A surface that mixes opposite charges with exposed nonpolar groups poses a difficult problem for an antibody, which must pair each charge and cover the hydrocarbon without stranding polar atoms away from water. The site examined here, on a nucleotidyltransferase domain-containing protein from Bacillota, was of this kind, and the binder was an antibody Fv. All structures and binding outcomes were computational predictions, not measurements.

Target sequence: MQANLSEARNNLKNKLLANACVVISEIQKANLNNLLEIGLFGSLACNTFTCNSDADIYLVFDESIPDRTVKGMLRSIAEENNCDIVFINSSSLYKDNPDLLAAEILKNRIILWRKC

Starting Fv: VH: QVQLQQSDAELVKPGASVKISCKASGYTFTSYGMHWAKQKPEQGLEWIGYIEPGSGGTKYNEKFKGKATLTADKSSSTAYMQLNSLTSEDSAVYFCKRRKGSHWGQGTTLTVSS VL: DIQMTQSPASLSVSVGETVTITCRASENVYAQLAWYQQKQGKSPQLLVYAASVLADGVPSRFSGSGSGTQYSLKINSLQSEDFGSYYCQHKYGIPRTFGGGTRLEIK

Here is the predicted structure of the unmutated complex.
Amino acid sequence: MQANLSEARNNLKNKLLANACVVISEIQKANLNNLLEIGLFGSLACNTFTCNSDADIYLVFDESIPDRTVKGMLRSIAEENNCDIVFINSSSLYKDNPDLLAAEILKNRIILWRKC
Amino acid sequence: QVQLQQSDAELVKPGASVKISCKASGYTFTSYGMHWAKQKPEQGLEWIGYIEPGSGGTKYNEKFKGKATLTADKSSSTAYMQLNSLTSEDSAVYFCKRRKGSHWGQGTTLTVSS
Amino acid sequence: DIQMTQSPASLSVSVGETVTITCRASENVYAQLAWYQQKQGKSPQLLVYAASVLADGVPSRFSGSGSGTQYSLKINSLQSEDFGSYYCQHKYGIPRTFGGGTRLEIK
């Protein structure tokens, strides 16, 4: 019983990660010029996910986030692959008193890609 | 492998109610919302609404409020759509579809005949 | 509600030809648009999402394009298995409206 529950949770975690990997691959194909960082946050990154959780992906941009057409495309990619996606610029993420989104990202983020 | 198995075709009289089922397998039922759509012969598809099986939360197209009621049974991994006060305009094929990915049920044909 | 106007309503073409189906939204849907193929008696199958991304297992002869209110599905070198109905759907808001469909028939 306990081994089966632990195995089921690990399988869910791996599926959430695989979904995120597909989305990240599609984002990289878009070759977004101002993209600085891609990572995971939220319940998957904090290991608090449930059966109702999606993988939460964040994208960090230099200066400004993309226009609504680019964001709409990226949101559609995320939805079709069972992920949620958010956008933030680097100044908002790294300011001394971060807003709620920045604070949630910084809490336990997992950086998967960063521009060198 | 994700499968959505819908209940068999129904032939019903006007004024009756029907409950169409959509049994999910191959994934964690409560992890993904379930959408419902209507397709009349030689007409397009209409979105009815969706349900989040974990919470029971629903959202409806205003056109179908009062007509359709969406529920889910977590123990049987089955989503349900009840259609009330049936008329000939309700004769259609009804599909369930998982919120994410491209996973549709096979469709349930409803015929409302006097 | 966002209206999706799909054209043509039907199209008769030969194997090997190139087909373009269009979908116009009454307002910007920001590339949150999908294309489905439906064979008679079957459920719809996803071809394209996010306006231009092919779904897994979809042949490369299918492609989607567009932005704003104008979107297209193109089928190069049409095959006999491609006949059927095609639908667009926006996923920008609620309700998630479908286009009226295009019936693709083999000449």

Numbering is sequential along each chain. Binder residues carry the prefix VH or VL, and all others belong to the target. The site comprised a helical face running from basic R68 and R75, past nonpolar M73 and I77, to acidic E79 and E80, with N52, D54, N82 and D84 on neighbouring loops and a strand. In the starting model, VL lay along the helical face and VH reached the loops. A script chose the edits, and each candidate was built on and compared with the best design so far, called the template.

## Candidate 1

Engineered into the template, VH T30V and VL Y30R greatly loosened predicted binding. VL Y30, in CDR-L1, had hydrogen-bonded to R68 and packed against R68 and T69, whereas VH T30 only grazed C51 and N52. The candidate could not be placed reliably. An arginine facing R68 may have been repelled, although neither edit was tested alone.

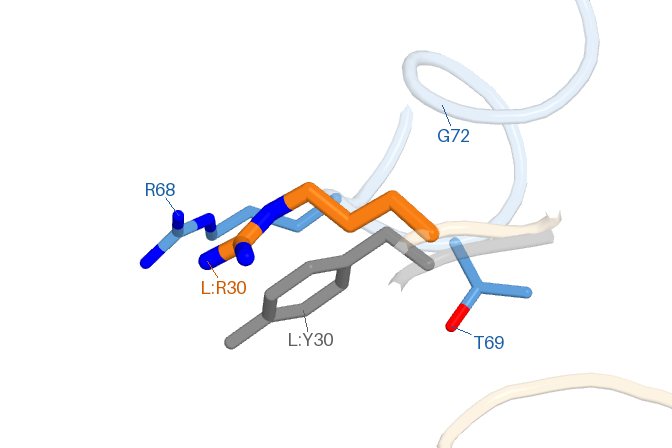
VL Y30R near R68, T69 and G72, overlaid on the template pose, with the old side chain gray, the new one orange and target residues blue. Only one of the repeated predictions is pictured each time, with dashes for its possible hydrogen bonds; the text goes by what most predictions agree on, which may be fewer bonds.

## Candidate 2

Combining VH R98L with VL Q32R gave a large loss in predicted affinity, and no dependable binding mode emerged. VH R98, in CDR-H3, had lightly touched N82, and VL Q32, in CDR-L1, had rested on G72. Leucine removed a charged hydrogen-bond donor, while the new arginine plausibly brought positive charge too close to R75.

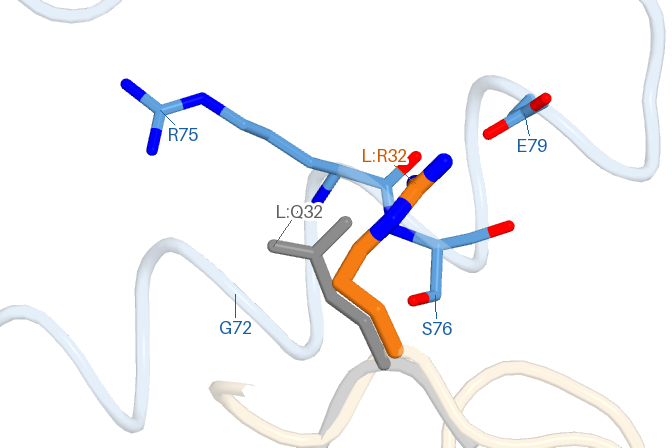
VL Q32R overlaid on the template pose, with G72, R75, S76 and E79.

## Candidate 3

The VH T30H variant was predicted to engage the target about as strongly as the template did. In place of threonine's marginal contact, the CDR-H1 histidine hydrogen-bonded to N52. Such a peripheral bond may only have replaced one to water. The edit was not retained.

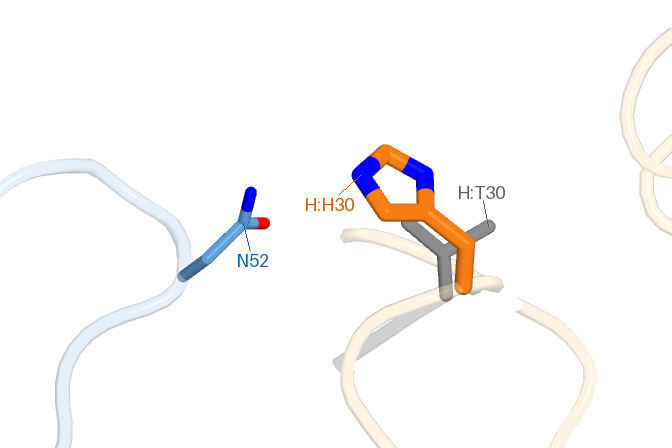
VH T30H beside N52, with the template overlaid on the new pose.

## Candidate 4

Introduced together, VH Y32F, VH R99Y and VL A50L sharply weakened predicted binding. VH Y32 had packed on N82, VH R99 had skirted D54 and E79, and VL A50, in CDR-L2, had sat against M73 and S76. The new arrangement was uncertain. Losing a positive charge near the carboxylates, or crowding the helix with leucine, could each have contributed.

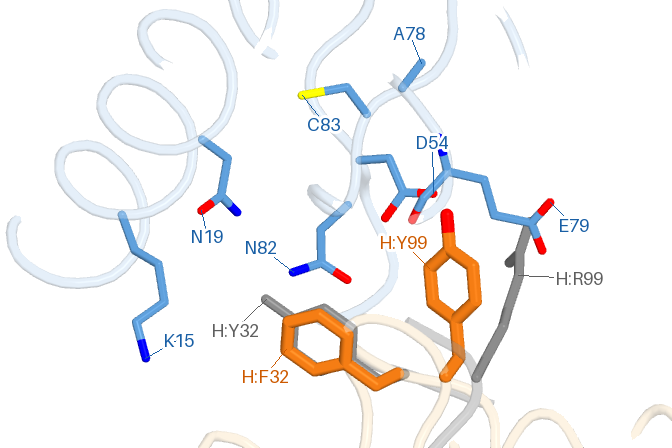
VH R99Y and VH Y32F overlaid on the template pose, with target residues including D54, E79 and N82.

## Candidate 5

For VH G101P with VL Y49I and VL Y92F, predicted affinity fell steeply and the complex was poorly defined. Framework residue VL Y49 had covered I77 and E80 and hydrogen-bonded to N81, while VL Y92, in CDR-L3, had hydrogen-bonded to R68. Neither replacement could form those side-chain bonds. Proline may also have constrained CDR-H3 where VH G101 brushed E80 and N82.

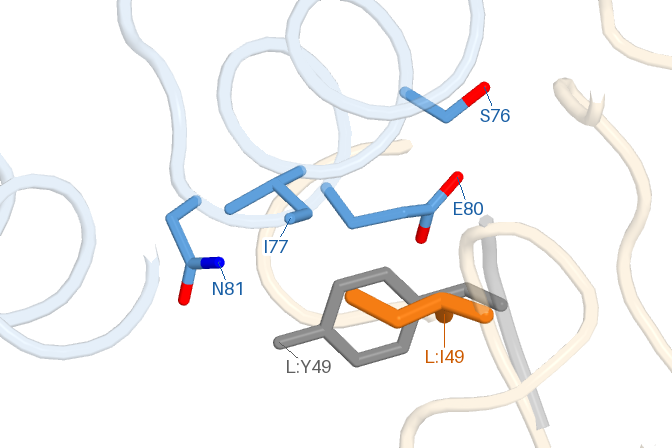
VL Y49I overlaid on the template pose, with S76, I77, E80 and N81.

## Candidate 6

The variant carrying VH R99Y, VH K100Y and VL Y30T bound far less strongly than the template in the prediction, with no settled orientation. VH K100 had formed salt bridges with D54 and D84 and a hydrogen bond to the C83 backbone. Tyrosine could not supply that charge, a likely liability, but the VH R99 charge and the VL Y30 ring were lost at the same time.

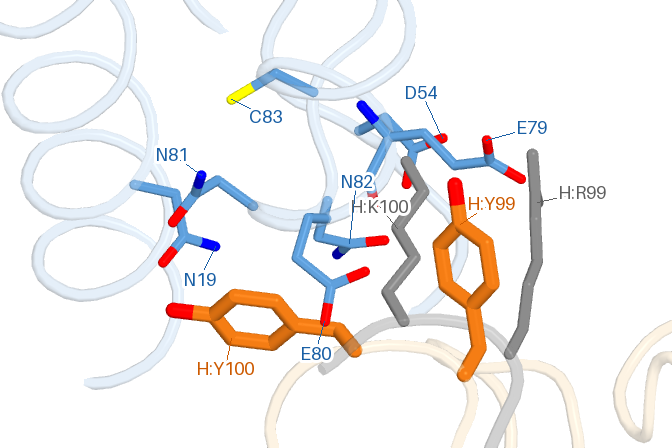
VH K100Y and VH R99Y, with target residues including D54, E79, N82 and C83.

## Candidate 7

Placed in the template, VH T30I and VL Q32T markedly loosened modelled binding and left the pose unresolved. Threonine may have been too short to reproduce glutamine's packing on G72. Isoleucine removed a hydroxyl near N52, but that contact had been too faint to offer a clear explanation.

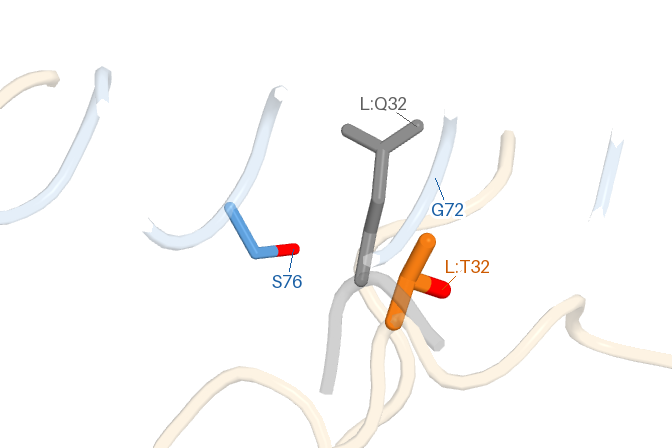
VL Q32T with G72 and S76.

## Candidate 8

VH R99S with VL A51G produced a large predicted affinity loss and no credible complex. VH R99 had only fringed D54 and E79, and VL A51 had no stable target contact. Direct contacts therefore did not explain the result, although altered loop shape or longer-range electrostatics might have.

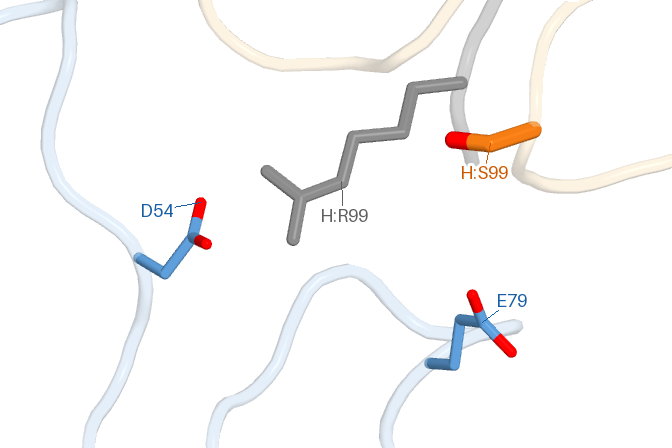
VH R99S with D54 and E79.

## Candidate 9

The VH T28L, VH G54N and VL Y49M variant was predicted to engage the target much more weakly than the template did, and its position was indeterminate. The VH residues had made only glancing contacts, with C51 and N52 respectively. Methionine lacked both the ring that VL Y49 laid over I77 and E80 and its hydroxyl for N81, making this a plausible but unisolated cause.

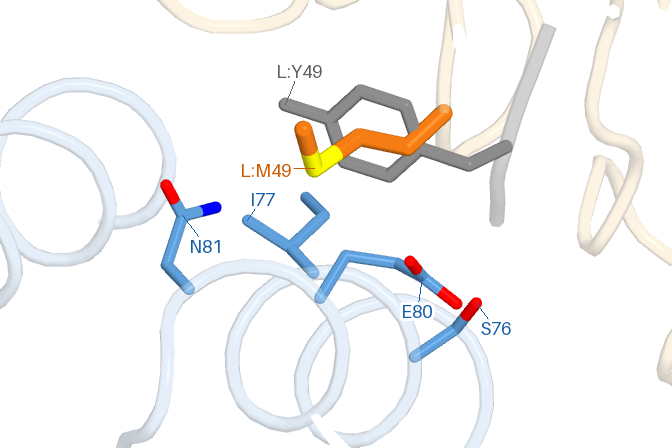
VL Y49M with S76, I77, E80 and N81.

## Candidate 10

On its own, VL Q32G loosened predicted binding and yielded no reliable pose. Glycine removed the side chain that had packed on G72. Because G72 has no side chain either, the binder probably had to supply the volume that filled this space.

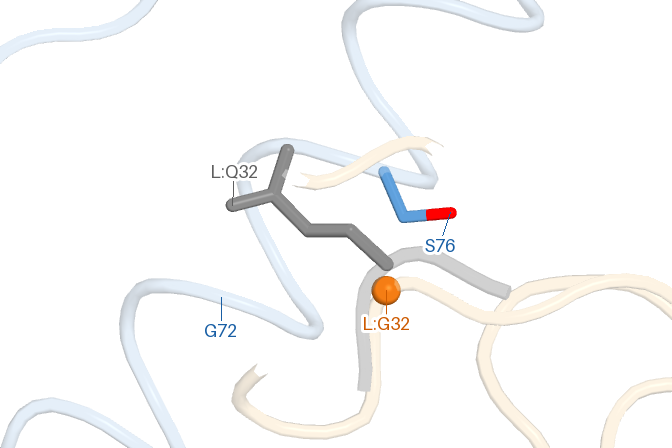
VL Q32G with G72 and S76.

## Candidate 11

The single edit VL A31L gave a gain in predicted affinity. Alanine in CDR-L1 had touched M73, whereas leucine packed on both M73 and T69. The longer side chain presumably buried more of the methionine and the threonine methyl group. This candidate became the template.

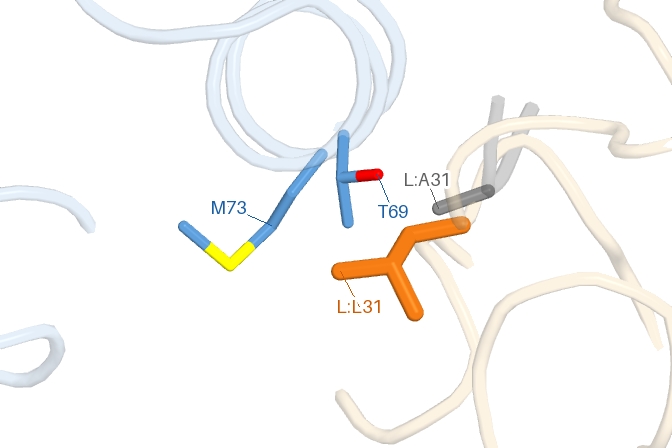
VL A31L with T69 and M73.

## Candidate 12

The variant with VH S31M, VH R99H and VL Q32E was predicted to engage the target more strongly than the template did. VL E32 kept the packing on G72 and added a salt bridge to R68, suggesting that a side chain of glutamine's size could also exploit the local positive charge. VH M31 exchanged serine's hydrogen bond to N52 for packing on N52 and S53, while VH H99, like the arginine, hardly met E79.

Elsewhere, VH Y32 gained packing on D54, and VH K100 regained its bond to the C83 backbone. Individual contributions could not be separated, and all three edits were carried forward.

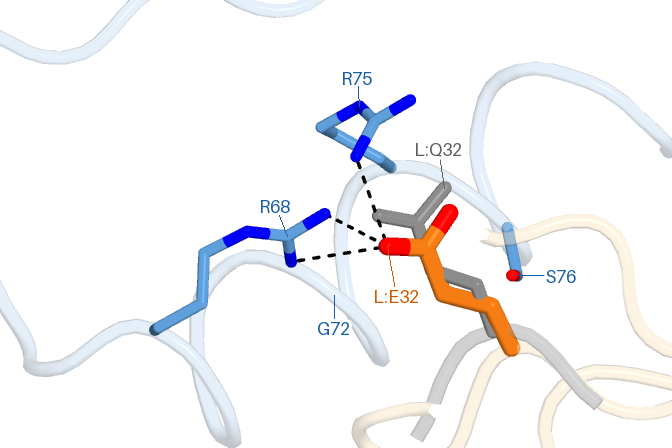
VL Q32E with R68, G72, R75 and S76.

## Candidate 13

Added to the template, VL V53I and VL Y92E tightened predicted binding. VL Y92, which by then only packed on R68, gave way to a glutamate that formed a salt bridge with it. VL I53, in CDR-L2, kept valine's contacts with E26 and I77, perhaps filling the space more fully. VL K91 also gained a salt bridge to E79. Better charge pairing was a likely explanation, though the edits were not tested separately. Both entered the template.

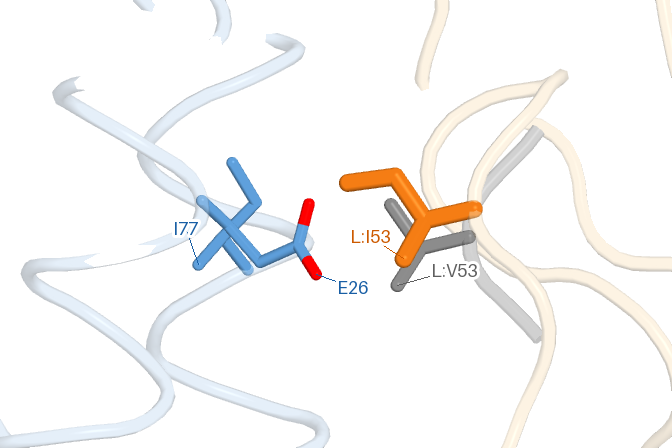
VL V53I with E26 and I77.

## Candidate 14

VH T28N, VL Y30F and VL L31V together left predicted affinity about level. VH N28 preserved the hydrogen bond and packing with N52, VL F30 still lay on R68 and T69, and VL V31 still reached T69 and M73. The VL Y30 hydroxyl thus appeared dispensable in this setting, provided that a ring remained. The template was unchanged.

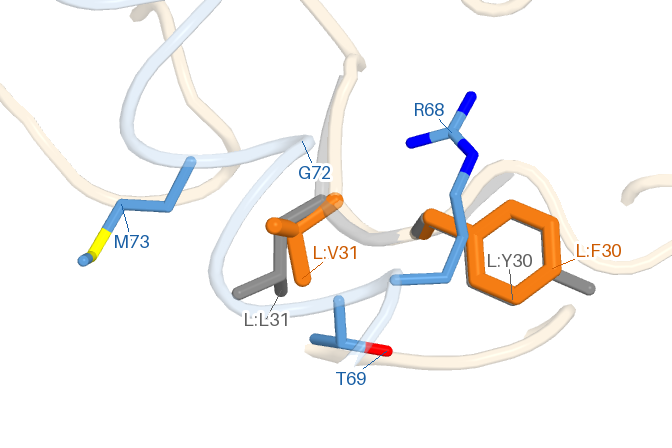
VL Y30F and VL L31V with R68, T69, G72 and M73.

## Candidate 15

The VL E32W, VL A50R and VL K91F variant engaged the target far less strongly in the prediction and lacked a trustworthy pose. The edits removed the salt bridges from VL E32 to R68 and R75 and from VL K91 to E79 and E80. They also put a long, charged side chain where VL A50 had just cleared M73, S76 and I77. Lost charge pairing and crowding were both plausible causes.

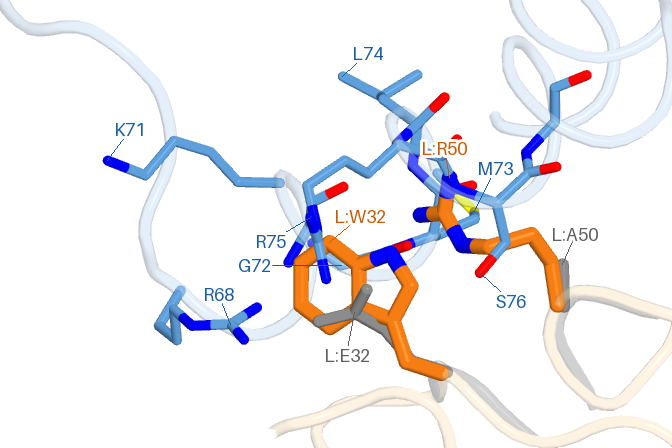
VL E32W and VL A50R overlaid on the template pose, with target residues including R68, G72, M73, R75 and S76.

## Candidate 16

Engineered into the template, VH G101R and VL A50L severely loosened predicted binding, and no clear pose remained. VH G101 had made a backbone-to-backbone hydrogen bond with E79, a close approach that may have required glycine despite the attractive charge of arginine. Leucine again enlarged VL A50 beside the helix. Neither effect was isolated.

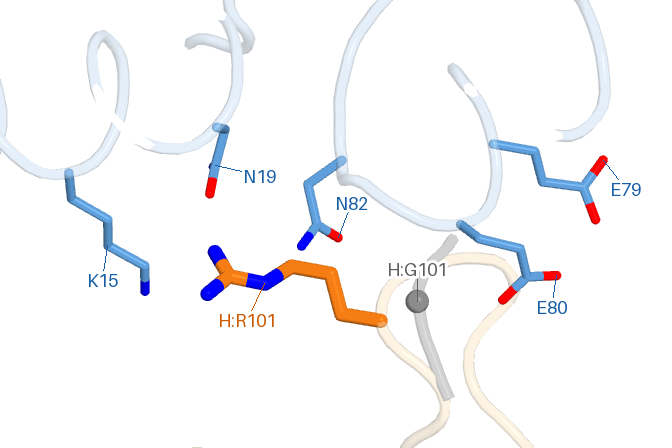
VH G101R overlaid on the template pose, with K15, N19, E79, E80 and N82.

## Final design and site preferences

Candidate 13 was the best design overall, with a confidently modelled interface and far stronger predicted binding than the starting Fv. It carried VH S31M, VH R99H, VL A31L, VL Q32E, VL V53I and VL Y92E.

Final Fv: VH: QVQLQQSDAELVKPGASVKISCKASGYTFTMYGMHWAKQKPEQGLEWIGYIEPGSGGTKYNEKFKGKATLTADKSSSTAYMQLNSLTSEDSAVYFCKRHKGSHWGQGTTLTVSS VL: DIQMTQSPASLSVSVGETVTITCRASENVYLELAWYQQKQGKSPQLLVYAASILADGVPSRFSGSGSGTQYSLKINSLQSEDFGSYYCQHKEGIPRTFGGGTRLEIK

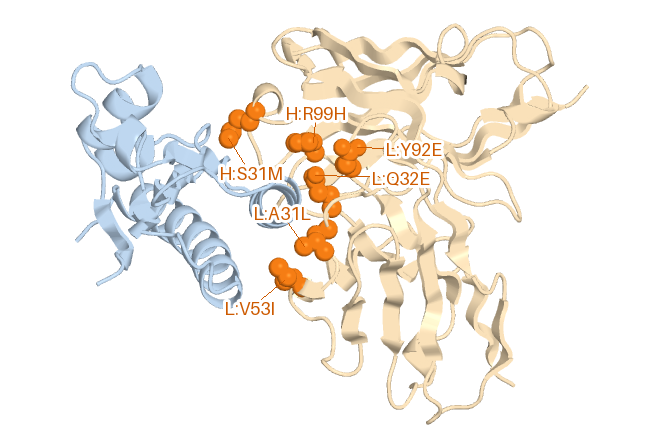
The final complex, with the target pale blue, the binder pale orange and side chains that differ from the start shown as orange spheres.

The predictions favored charge matched to each part of the site. Acidic VL E32 and VL E92 met R68, with VL E32 also reaching R75. Basic VL K91 and VL R96 met E79, with VL K91 also reaching E80, and VH K100 paired with D54 and D84.

Around these pairs, the models favored an aromatic ring at VL 30 over R68 and T69, leucine or possibly valine at VL 31 over T69 and M73, and an aliphatic side chain at VL 53 against I77. VL Y49 supplied both packing and a hydrogen bond to N81. On the loops, VH T28, VH Y32 and VH R98 hydrogen-bonded to N52, D54 and N82 respectively, and VH M31 added packing.

The clearest single change to avoid was removing the side chain at VL 32. On evidence from combined edits only, the predictions also disfavored arginine at VL 30 or VL 32, larger residues at VL A50 or VH G101, tyrosine or serine at VH 99, and replacement of VL Y49, VL K91 or VH K100.